User: The target is an ArpU family transcriptional regulator.

Target sequence: MMIGVEQLVLFKKAKLDKAKTAQAVKDFFTEDFGHYLNLANKHLSDISSPTLDPNNVGGHDGLNHQDERMTANLDAQACVLAVDHTISSCSHISGTILYLYFIKHWSNDRIRSKLGYQSTRFNEVKNDACVEFAERFDFWRKEDGSSIEDLQVFESLETAEGISKSGH

Starting minibinder: SETPAERMERTFRLHARNVRVLRFMARMNEDPDPEAAARRTEELKKGLRRSFVGKLRAISDAPEYAELRAELIARLDALLAEVGRN

Co-folded model of the target and the binder:
């Protein structure tokens, strides 16, 4: 087997594609996060129910169903926890924008006005916040034990080489 | 294999994660009826605490673990006290 030029090029990865990374973060919150929130909320309600005893959860006919439900619920909780940890670990400005936009569902105009940014500058700072989220989320998604895939998108090796070659 | 004390510590870590998730959910809540939302949050806090206490006793109700159980319950109560605050 060879550790040659091709392996060295792979180890020289790969500038983060900030635009695609920011979009992956937006897509995650739009398409996936709501489902995880629903499962995590249901799990909290199930655990907290006065009619359920955690010691007796997993009746005989439901052994496999309870194990599958527990696994899915733990994964959803890990996802929510990883999002919370990630936002909390971001810079103050990034964390505030991410929280207000993705968690509290404030409009862009409302957040921009609160923070005092002009429209163009706000778009830049919001995209930077999404990129920061993705970078820090790679640690927390794993640390908290979630199954969520990496949200970072890297430039392809062909694209990175093309940028170098194009003489810009 | 895992001792009863180690199981109790692991159980605390799992429930502490649940409390942090509850705190996250409570902070994101923009319910038009804030009194109803606060009541639901308080009921969830009580339920999580009851679940935790029950699990500790199920691991071991022996007197030699009474101080550990009390310590872990106090630590969970401290976490629960932060739930429902902004």
């Amino acid at each position: 087997m060879m550790i040659g030029v091709e392996q060295l090029v792979l180890f020289k990865k790969a500038k983060l594609d900030k635009a695609k990374t920011a979009q992956a973060v937006k897509d995650f919150f739009t398409e996936d996060f709501g489902h995880y929130l629903n499962l995590a909320n249901k799990h909290l309600s199930d655990i907290s129910s006065p009619t359920l005893d955690p010691n007796n959860v997993g009746g005989h006919d439901g052994l496999n169903h309870q194990d599958e439900r527990m696994t899915a619920n733990l994964d959803a909780q890990a996802c929510v926890l990883a999002v919370d940890h990630t936002i909390s670990s971001c810079s103050h400005i990034s964390g505030t924008i991410l929280y207000l936009y993705f968690i509290k569902h404030w409009s862009n105009d409302r957040i921009r006005s609160k923070l005092g940014y002009q429209s163009t500058r706000f778009n830049e700072v919001k995209n930077d916040a999404c990129v920061e989220f993705a970078e820090r989320f790679d640690f927390w998604r794993k640390e908290d034990g979630s199954s969520i895939e990496d949200l970072q998108v890297f430039e392809s090796l062909e694209t990175a080489e093309g940028i170098s070659k194009s003489g810009h | 294999s895992e001792t009863p004390a180690e199981r109790m510590e692991r159980t605390f870590r799992l429930h502490a994660r649940n409390v942090r998730v509850l705190r996250f959910m409570a902070r994101m809540n923009e319910d038009p009826d804030p009194e109803a939302a606060a009541r639901r949050t308080e009921e969830l806090k009580k339920g999580l605490r009851r679940s935790f206490v029950g699990k500790l006793r199920a691991i071991s109700d022996a007197p030699e673990y009474a101080e550990l159980r009390a310590e872990l319950i106090a630590r969970l109560d401290a976490l629960l006290a932060e739930v429902g605050r902004n």

Expert: Every structure and outcome here is a model's prediction, not an experimental finding.

User: What happens with arginine in place of the binder's Met28 and histidine in place of its Lys55?

Expert: Met28 rests on target Leu37, while Lys55 has no steady partner. The variant scores above the start and becomes the best design so far. Arg28 keeps Leu37, adds Ile103 and forms a backbone hydrogen bond with Lys104. His55 makes no lasting contact, so arginine's reach is the likelier explanation.

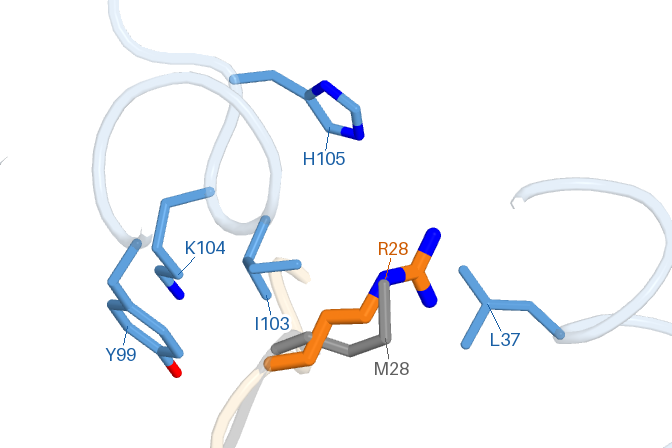
Arginine in place of Met28 near Leu37, Ile103 and Lys104, with the old side chain gray, the new orange and target residues blue. Here and below, any dashes link polar atoms that lie close in one sampled model; only those that persist from model to model count as bonds in the text.

User: Building on that, what about proline in place of Val21 and arginine in place of Leu48?

Expert: Val21 touches target Leu44 and Leu81; Leu48 touches Ile47. This scores far below the best design so far, with no reliable binding pose. Proline may disrupt the first helix, and arginine brings charge to a hydrophobic contact.

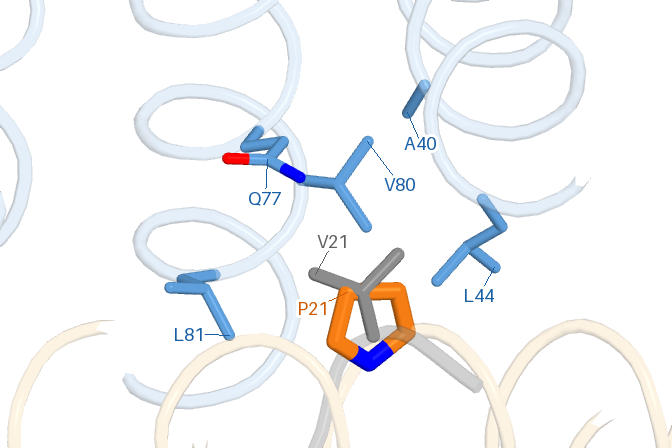
Proline in place of Val21, overlaid on the earlier pose near target Leu44 and Leu81.

User: And glutamate in place of Asn18, tryptophan in place of Phe24, leucine in place of Arg28 and arginine in place of Leu48?

Expert: Besides the contacts at 28 and 48, Asn18 hydrogen-bonds to target Gln77, and Phe24 nestles among Phe33, Leu37, Val80, Asp84 and Ile103. The design scores far below, without a dependable pose. Tryptophan may crowd that site, but no substitution is isolated.

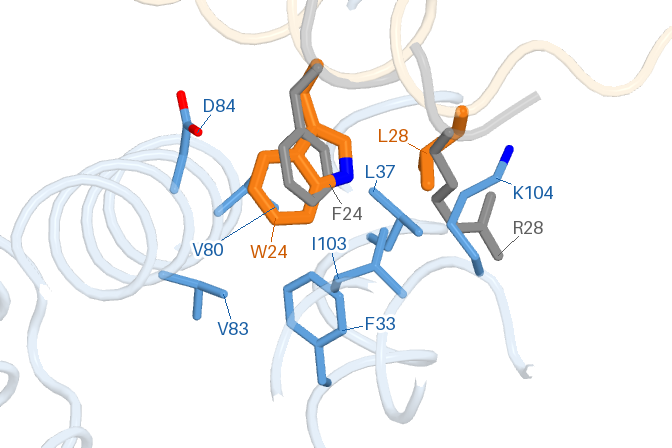
Tryptophan in place of Phe24 and leucine in place of Arg28, near target Leu37, Val80 and Ile103.

User: Suppose we take methionine in place of Arg27, tryptophan in place of Arg28, histidine in place of Glu30 and threonine in place of Ser51?

Expert: Both arginines make backbone hydrogen bonds, to target Tyr99 and Lys104 respectively; Glu30 and Ser51 only graze the target. The result scores below. The binder shifts, and Trp28 lies against target Phe33, Leu37, Ile103 and His105. His30 and Thr51 gain hydrogen bonds, but these apparently cannot replace the arginines' two.

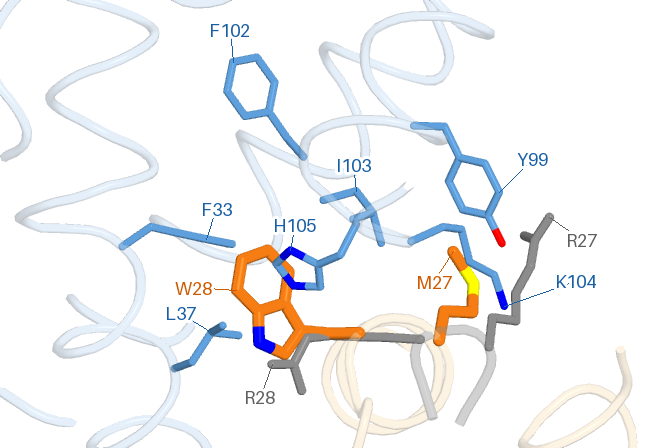
Tryptophan in place of Arg28 and methionine in place of Arg27, near target Phe33, Tyr99 and His105.

User: How about tyrosine in place of Arg28 and asparagine in place of Arg50?

Expert: Arg28 holds target Lys104, while Arg50 bonds to Ser48's backbone and touches Pro50. This pair scores below the best design so far. Tyr28 bonds to His105 instead, Asn50 loses contact, and binder Asn18 releases Gln77. The net loss of hydrogen bonds may be responsible.

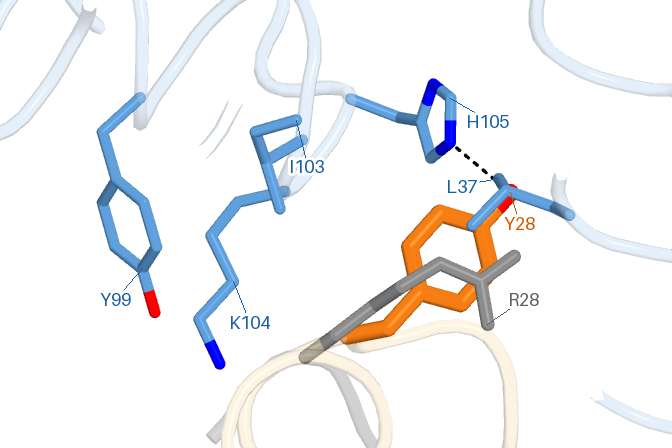
Tyrosine in place of Arg28 beside target Leu37, Ile103 and His105.

User: What of tyrosine in place of Phe24 with histidine in place of Arg28?

Expert: Both original residues touch target Leu37 and Ile103. The variant scores far below. Tyr24 loses Phe33 and Ile103, His28 misses Lys104, and binder Arg20 loses its salt bridge to Asp84. A hydroxyl may sit poorly in the largely hydrophobic site.

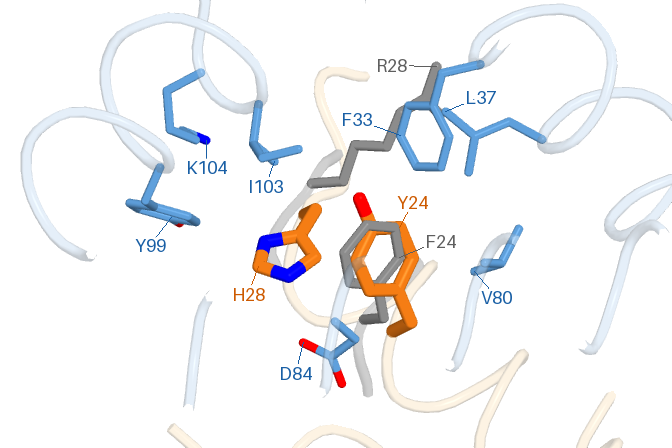
Tyrosine in place of Phe24 and histidine in place of Arg28, near target Phe33, Asp84 and Ile103.

User: And aspartate in place of Arg20 with tyrosine in place of Met25?

Expert: Arg20 engages target Leu81, Asp84 and His85; Met25 covers Leu37, Ala40 and Asn41. Together they score below. Tyr25 bonds to Leu37's backbone, but Asp20 only brushes Leu81, and Asp84 may repel it.

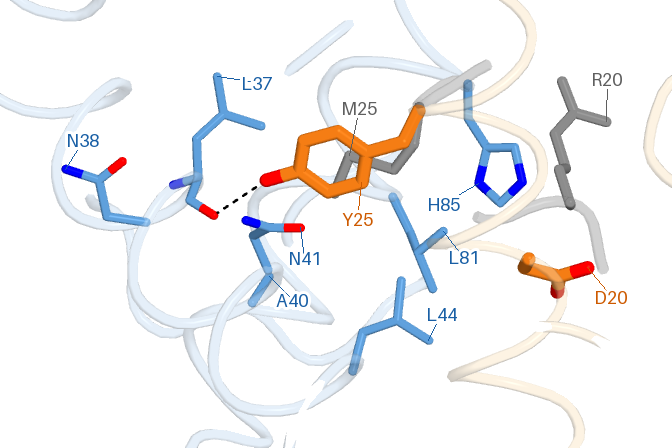
Tyrosine in place of Met25 and aspartate in place of Arg20, near target Leu37, Asn41 and Leu81.

User: What about tyrosine in place of Phe24 alongside histidine in place of Met25?

Expert: These neighbors share target Leu37. The pair scores far below, and no convincing pose emerges. Added polarity probably undermines the hydrophobic patch.

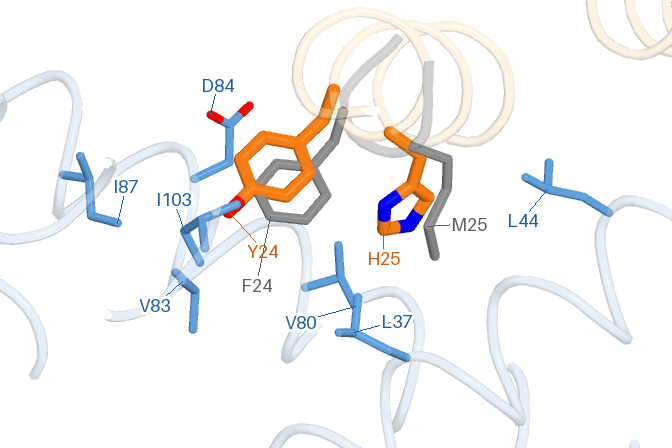
Tyrosine in place of Phe24 and histidine in place of Met25, overlaid on the earlier pose near target Leu37 and Val80.

User: Consider tyrosine in place of Asn29, phenylalanine in place of Glu30, lysine in place of the binder's Leu44 and lysine in place of Ser51.

Expert: Asn29 and Leu44 make backbone hydrogen bonds with target Lys104 and Ser48; the others have glancing contacts. This step scores far below. Lys44 reaches Asn41 and Lys51 touches Ile47, but neither aromatic finds a partner. Binder Arg28 also releases Lys104, suggesting a poorer fit around the loop.

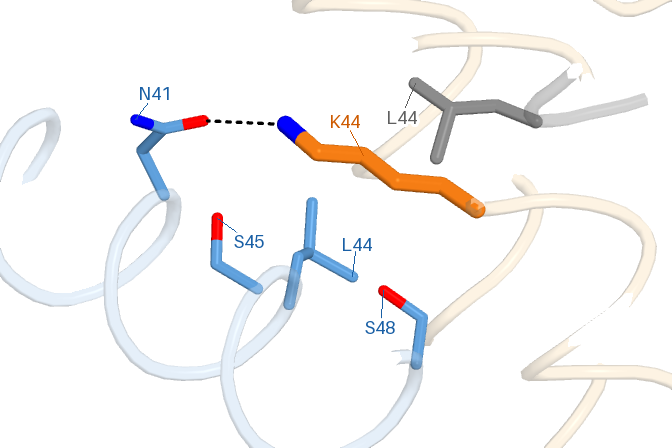
Lysine in place of binder Leu44 beside target Asn41 and Ser48.

User: How does tryptophan in place of Val21 fare, with tyrosine in place of Glu30?

Expert: Val21 sits against target Leu44 and Leu81, and Glu30 skims Ile103 through His105. The design scores far below. Trp21 bonds to Asn41 but leaves Leu44, and Tyr30 meets Phe33, Leu37 and Ile103. The whole binder moves, perhaps displaced by the added bulk.

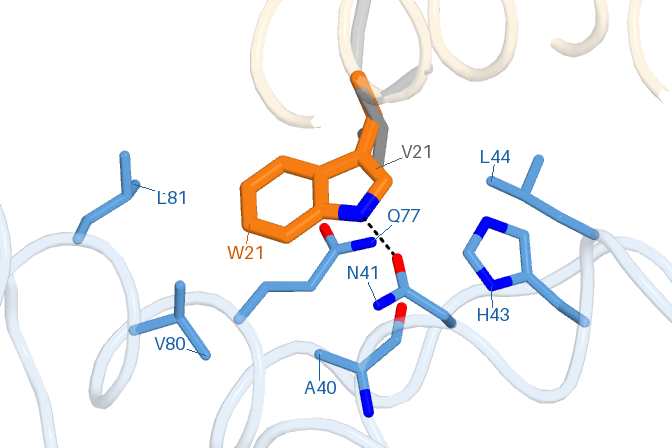
Tryptophan in place of Val21 near target Asn41, Leu44 and Leu81, with the old binder overlaid on the new pose.

User: And threonine in place of Asn18 with tyrosine in place of Leu22?

Expert: Both originals touch target Leu44, and Asn18 bonds to Gln77. The variant scores below. Tyr22 keeps Leu44, but Thr18 makes only faint contacts and binder Val21 slips off Leu44, suggesting looser packing.

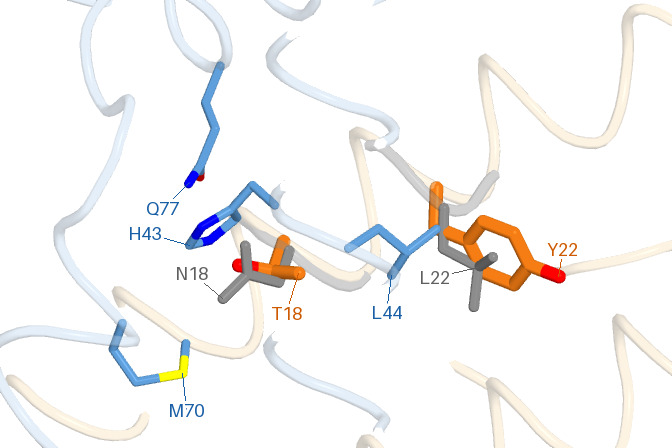
Threonine in place of Asn18 and tyrosine in place of Leu22 near target Leu44 and Gln77, with the old binder overlaid on the new pose.

User: What about serine in place of Asn18, tryptophan in place of both Phe24 and Arg28, and methionine in place of Ser51?

Expert: Asn18 holds target Gln77, Phe24 and Arg28 share Leu37 and Ile103, and Ser51 grazes Ile47. The combination scores far below. Ser18 finds His43 and Met51 finds Leu52, but neither tryptophan touches Leu37, and binder Arg20 loses its partners. Two large rings may not fit.

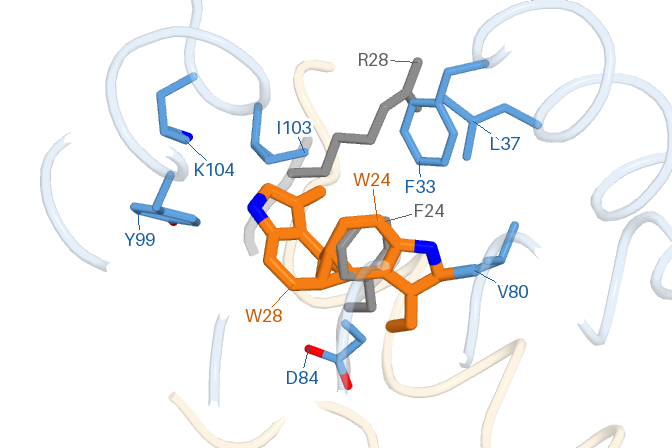
Tryptophan in place of Phe24 and Arg28, near target Leu37, Asp84 and Ile103.

User: Suppose lysine in place of Arg23, asparagine in place of both Phe24 and Met25, and leucine in place of Ser51?

Expert: Only Phe24 and Met25 make substantial contact, around target Leu37. This scores far below, with no trustworthy pose. Small polar amides probably cannot cover that hydrophobic surface.

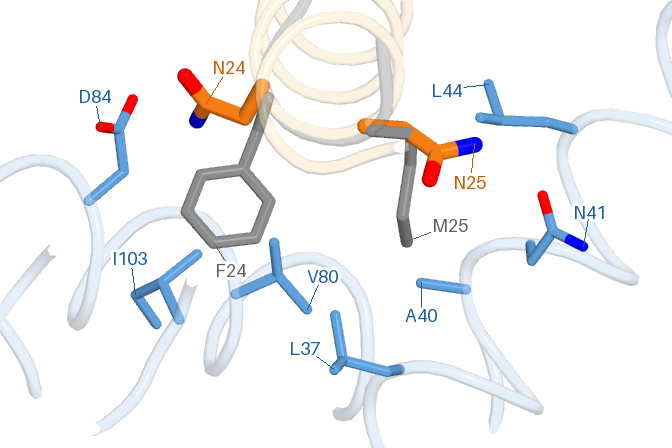
Asparagine in place of Met25 and Phe24, overlaid on the earlier pose near target Leu37, Ala40 and Val80.

User: And tyrosine in place of His15, proline in place of both Arg17 and Asn18, and phenylalanine in place of Met25?

Expert: His15 has no steady partner. Arg17 contacts target Leu81 and Asp144, Asn18 contacts Leu44 and Gln77, and Met25 covers Leu37, Ala40 and Asn41. The variant scores above the best design so far and replaces it. Tyr15 bonds to Gln66 and touches Met70, Pro17 makes little contact, Pro18 meets Ile47 and Gln77, and Phe25 adds Leu44. Broader packing may outweigh the loss of binder Arg20's salt bridge and Arg50's contacts, though no single substitution can be credited.

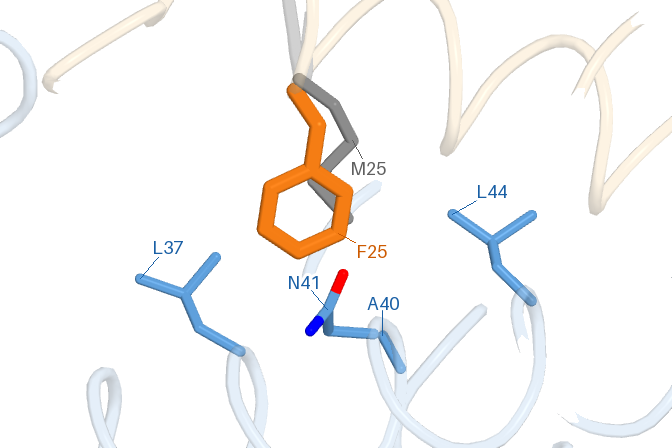
Phenylalanine in place of Met25 beside target Leu37, Ala40, Asn41 and Leu44.

User: From there, what about proline in place of Arg20 and alanine in place of Gly54?

Expert: Arg20 now touches only target Leu81; Gly54 has no steady partner. The pair scores about level and is not kept. Pro20 retains Leu81 and Ala54 reaches Leu52, so the charge at 20 seems dispensable here.

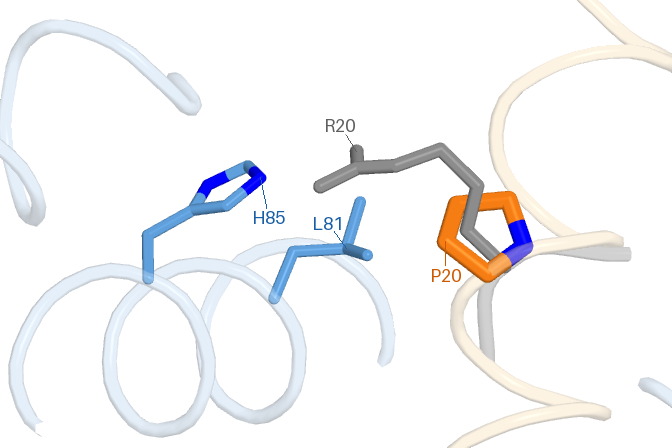
Proline in place of Arg20 near target Leu81 and His85.

User: And aspartate in place of Pro32, again with alanine in place of Gly54?

Expert: Neither original holds the target. This scores about the same and is set aside. Neither replacement engages, and target Lys104 trades its bond with binder Asn29 for a salt bridge with Asp31, perhaps an even exchange.

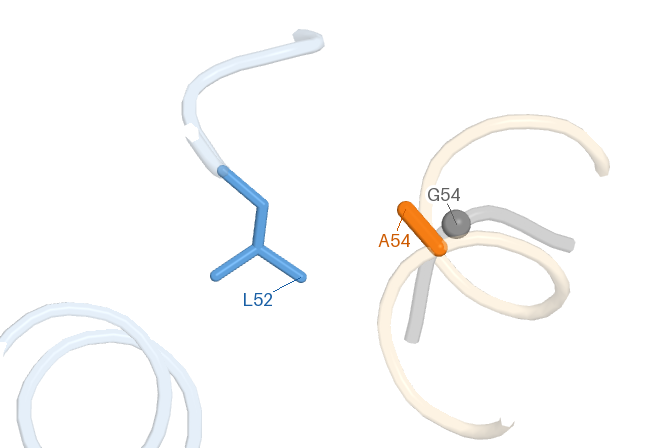
Alanine in place of Gly54 near target Leu52.

User: What about arginine in place of Ala38 with alanine in place of Gly54?

Expert: Ala38 also lacks a target partner. The design scores roughly level, so the best design so far stands. Arg38 stays unengaged and Ala54 only brushes target Leu52, probably too little to matter.

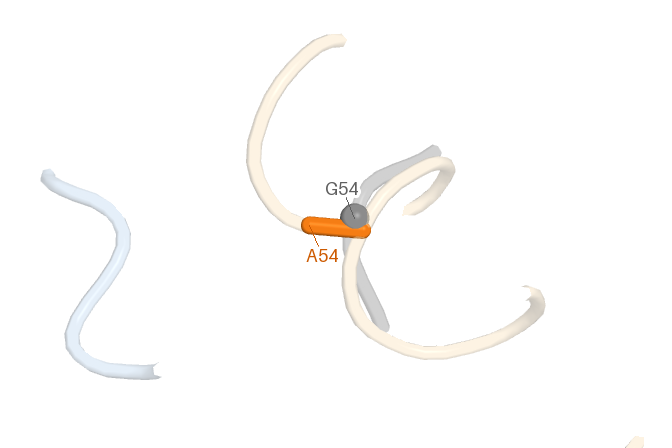
Alanine in place of Gly54, with no target residue close enough to show.

User: And glutamine in place of Arg27, leucine in place of Gly47, isoleucine in place of Leu48 and tyrosine in place of Arg50?

Expert: Arg27 now has a salt bridge to target Asp84 as well as its Tyr99 bond. Leu48 rests on Ile47; the others make marginal contact. This scores below. Leu47 meets Ser48 and Tyr50 gains Pro50, Asp53 and Pro54, but the lost salt bridge and Ile48's looser contact may cost more.

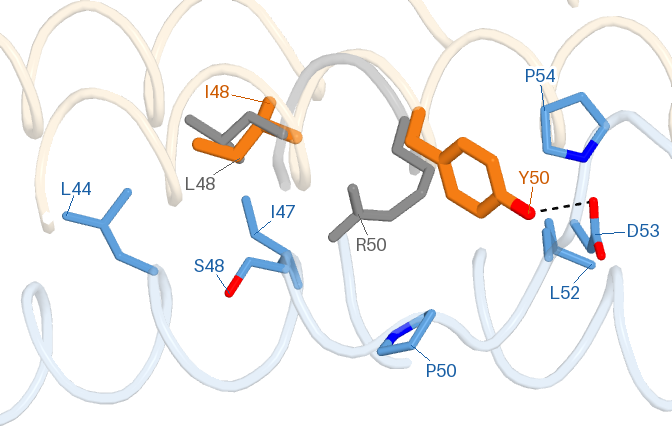
Tyrosine in place of Arg50 and isoleucine in place of Leu48, near target Ile47, Pro50 and Asp53.

User: Which design is best overall, and what does this target want?

Expert: The best carries Tyr15, Pro17, Pro18, Phe25, Arg28 and His55. It scores far above the start, with a confidently predicted interface.

Final sequence: SETPAERMERTFRLYAPPVRVLRFFARRNEDPDPEAAARRTEELKKGLRRSFVGHLRAISDAPEYAELRAELIARLDALLAEVGRN

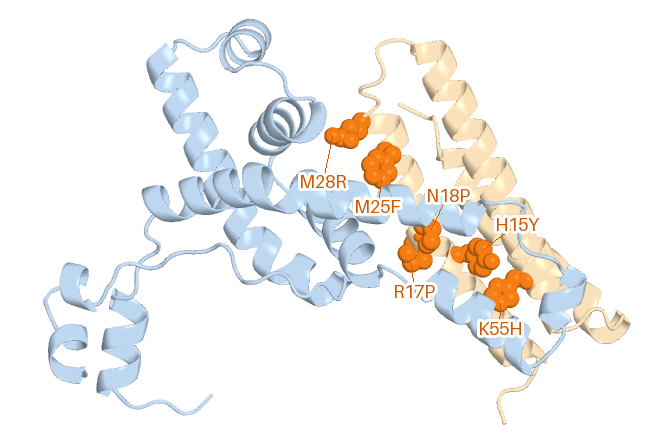
The final complex, target pale blue and binder pale orange, with side chains that differ from the start as orange spheres.

The predictions favor a hydrophobic face on the binder's first helix: compact Val21 against target Leu44 and Leu81, Phe24 among Leu37, Val80 and Ile103, and Phe25 spanning Leu37 to Leu44. Tyr15 and Pro18 extend it toward target Met70 and Ile47, with Leu48 supporting from the second helix.

At the edges, they favor long polar side chains: binder Arg27 and Arg28 toward target Asp84, Tyr99 and Lys104, and Arg7, Arg10 and His55 toward Asp67.

They disfavor larger or more polar residues at binder position 24, proline or tryptophan at 21, small polar residues at 25, aspartate at 20 and replacing Arg28. Since substitutions always came in groups, each preference remains an inference.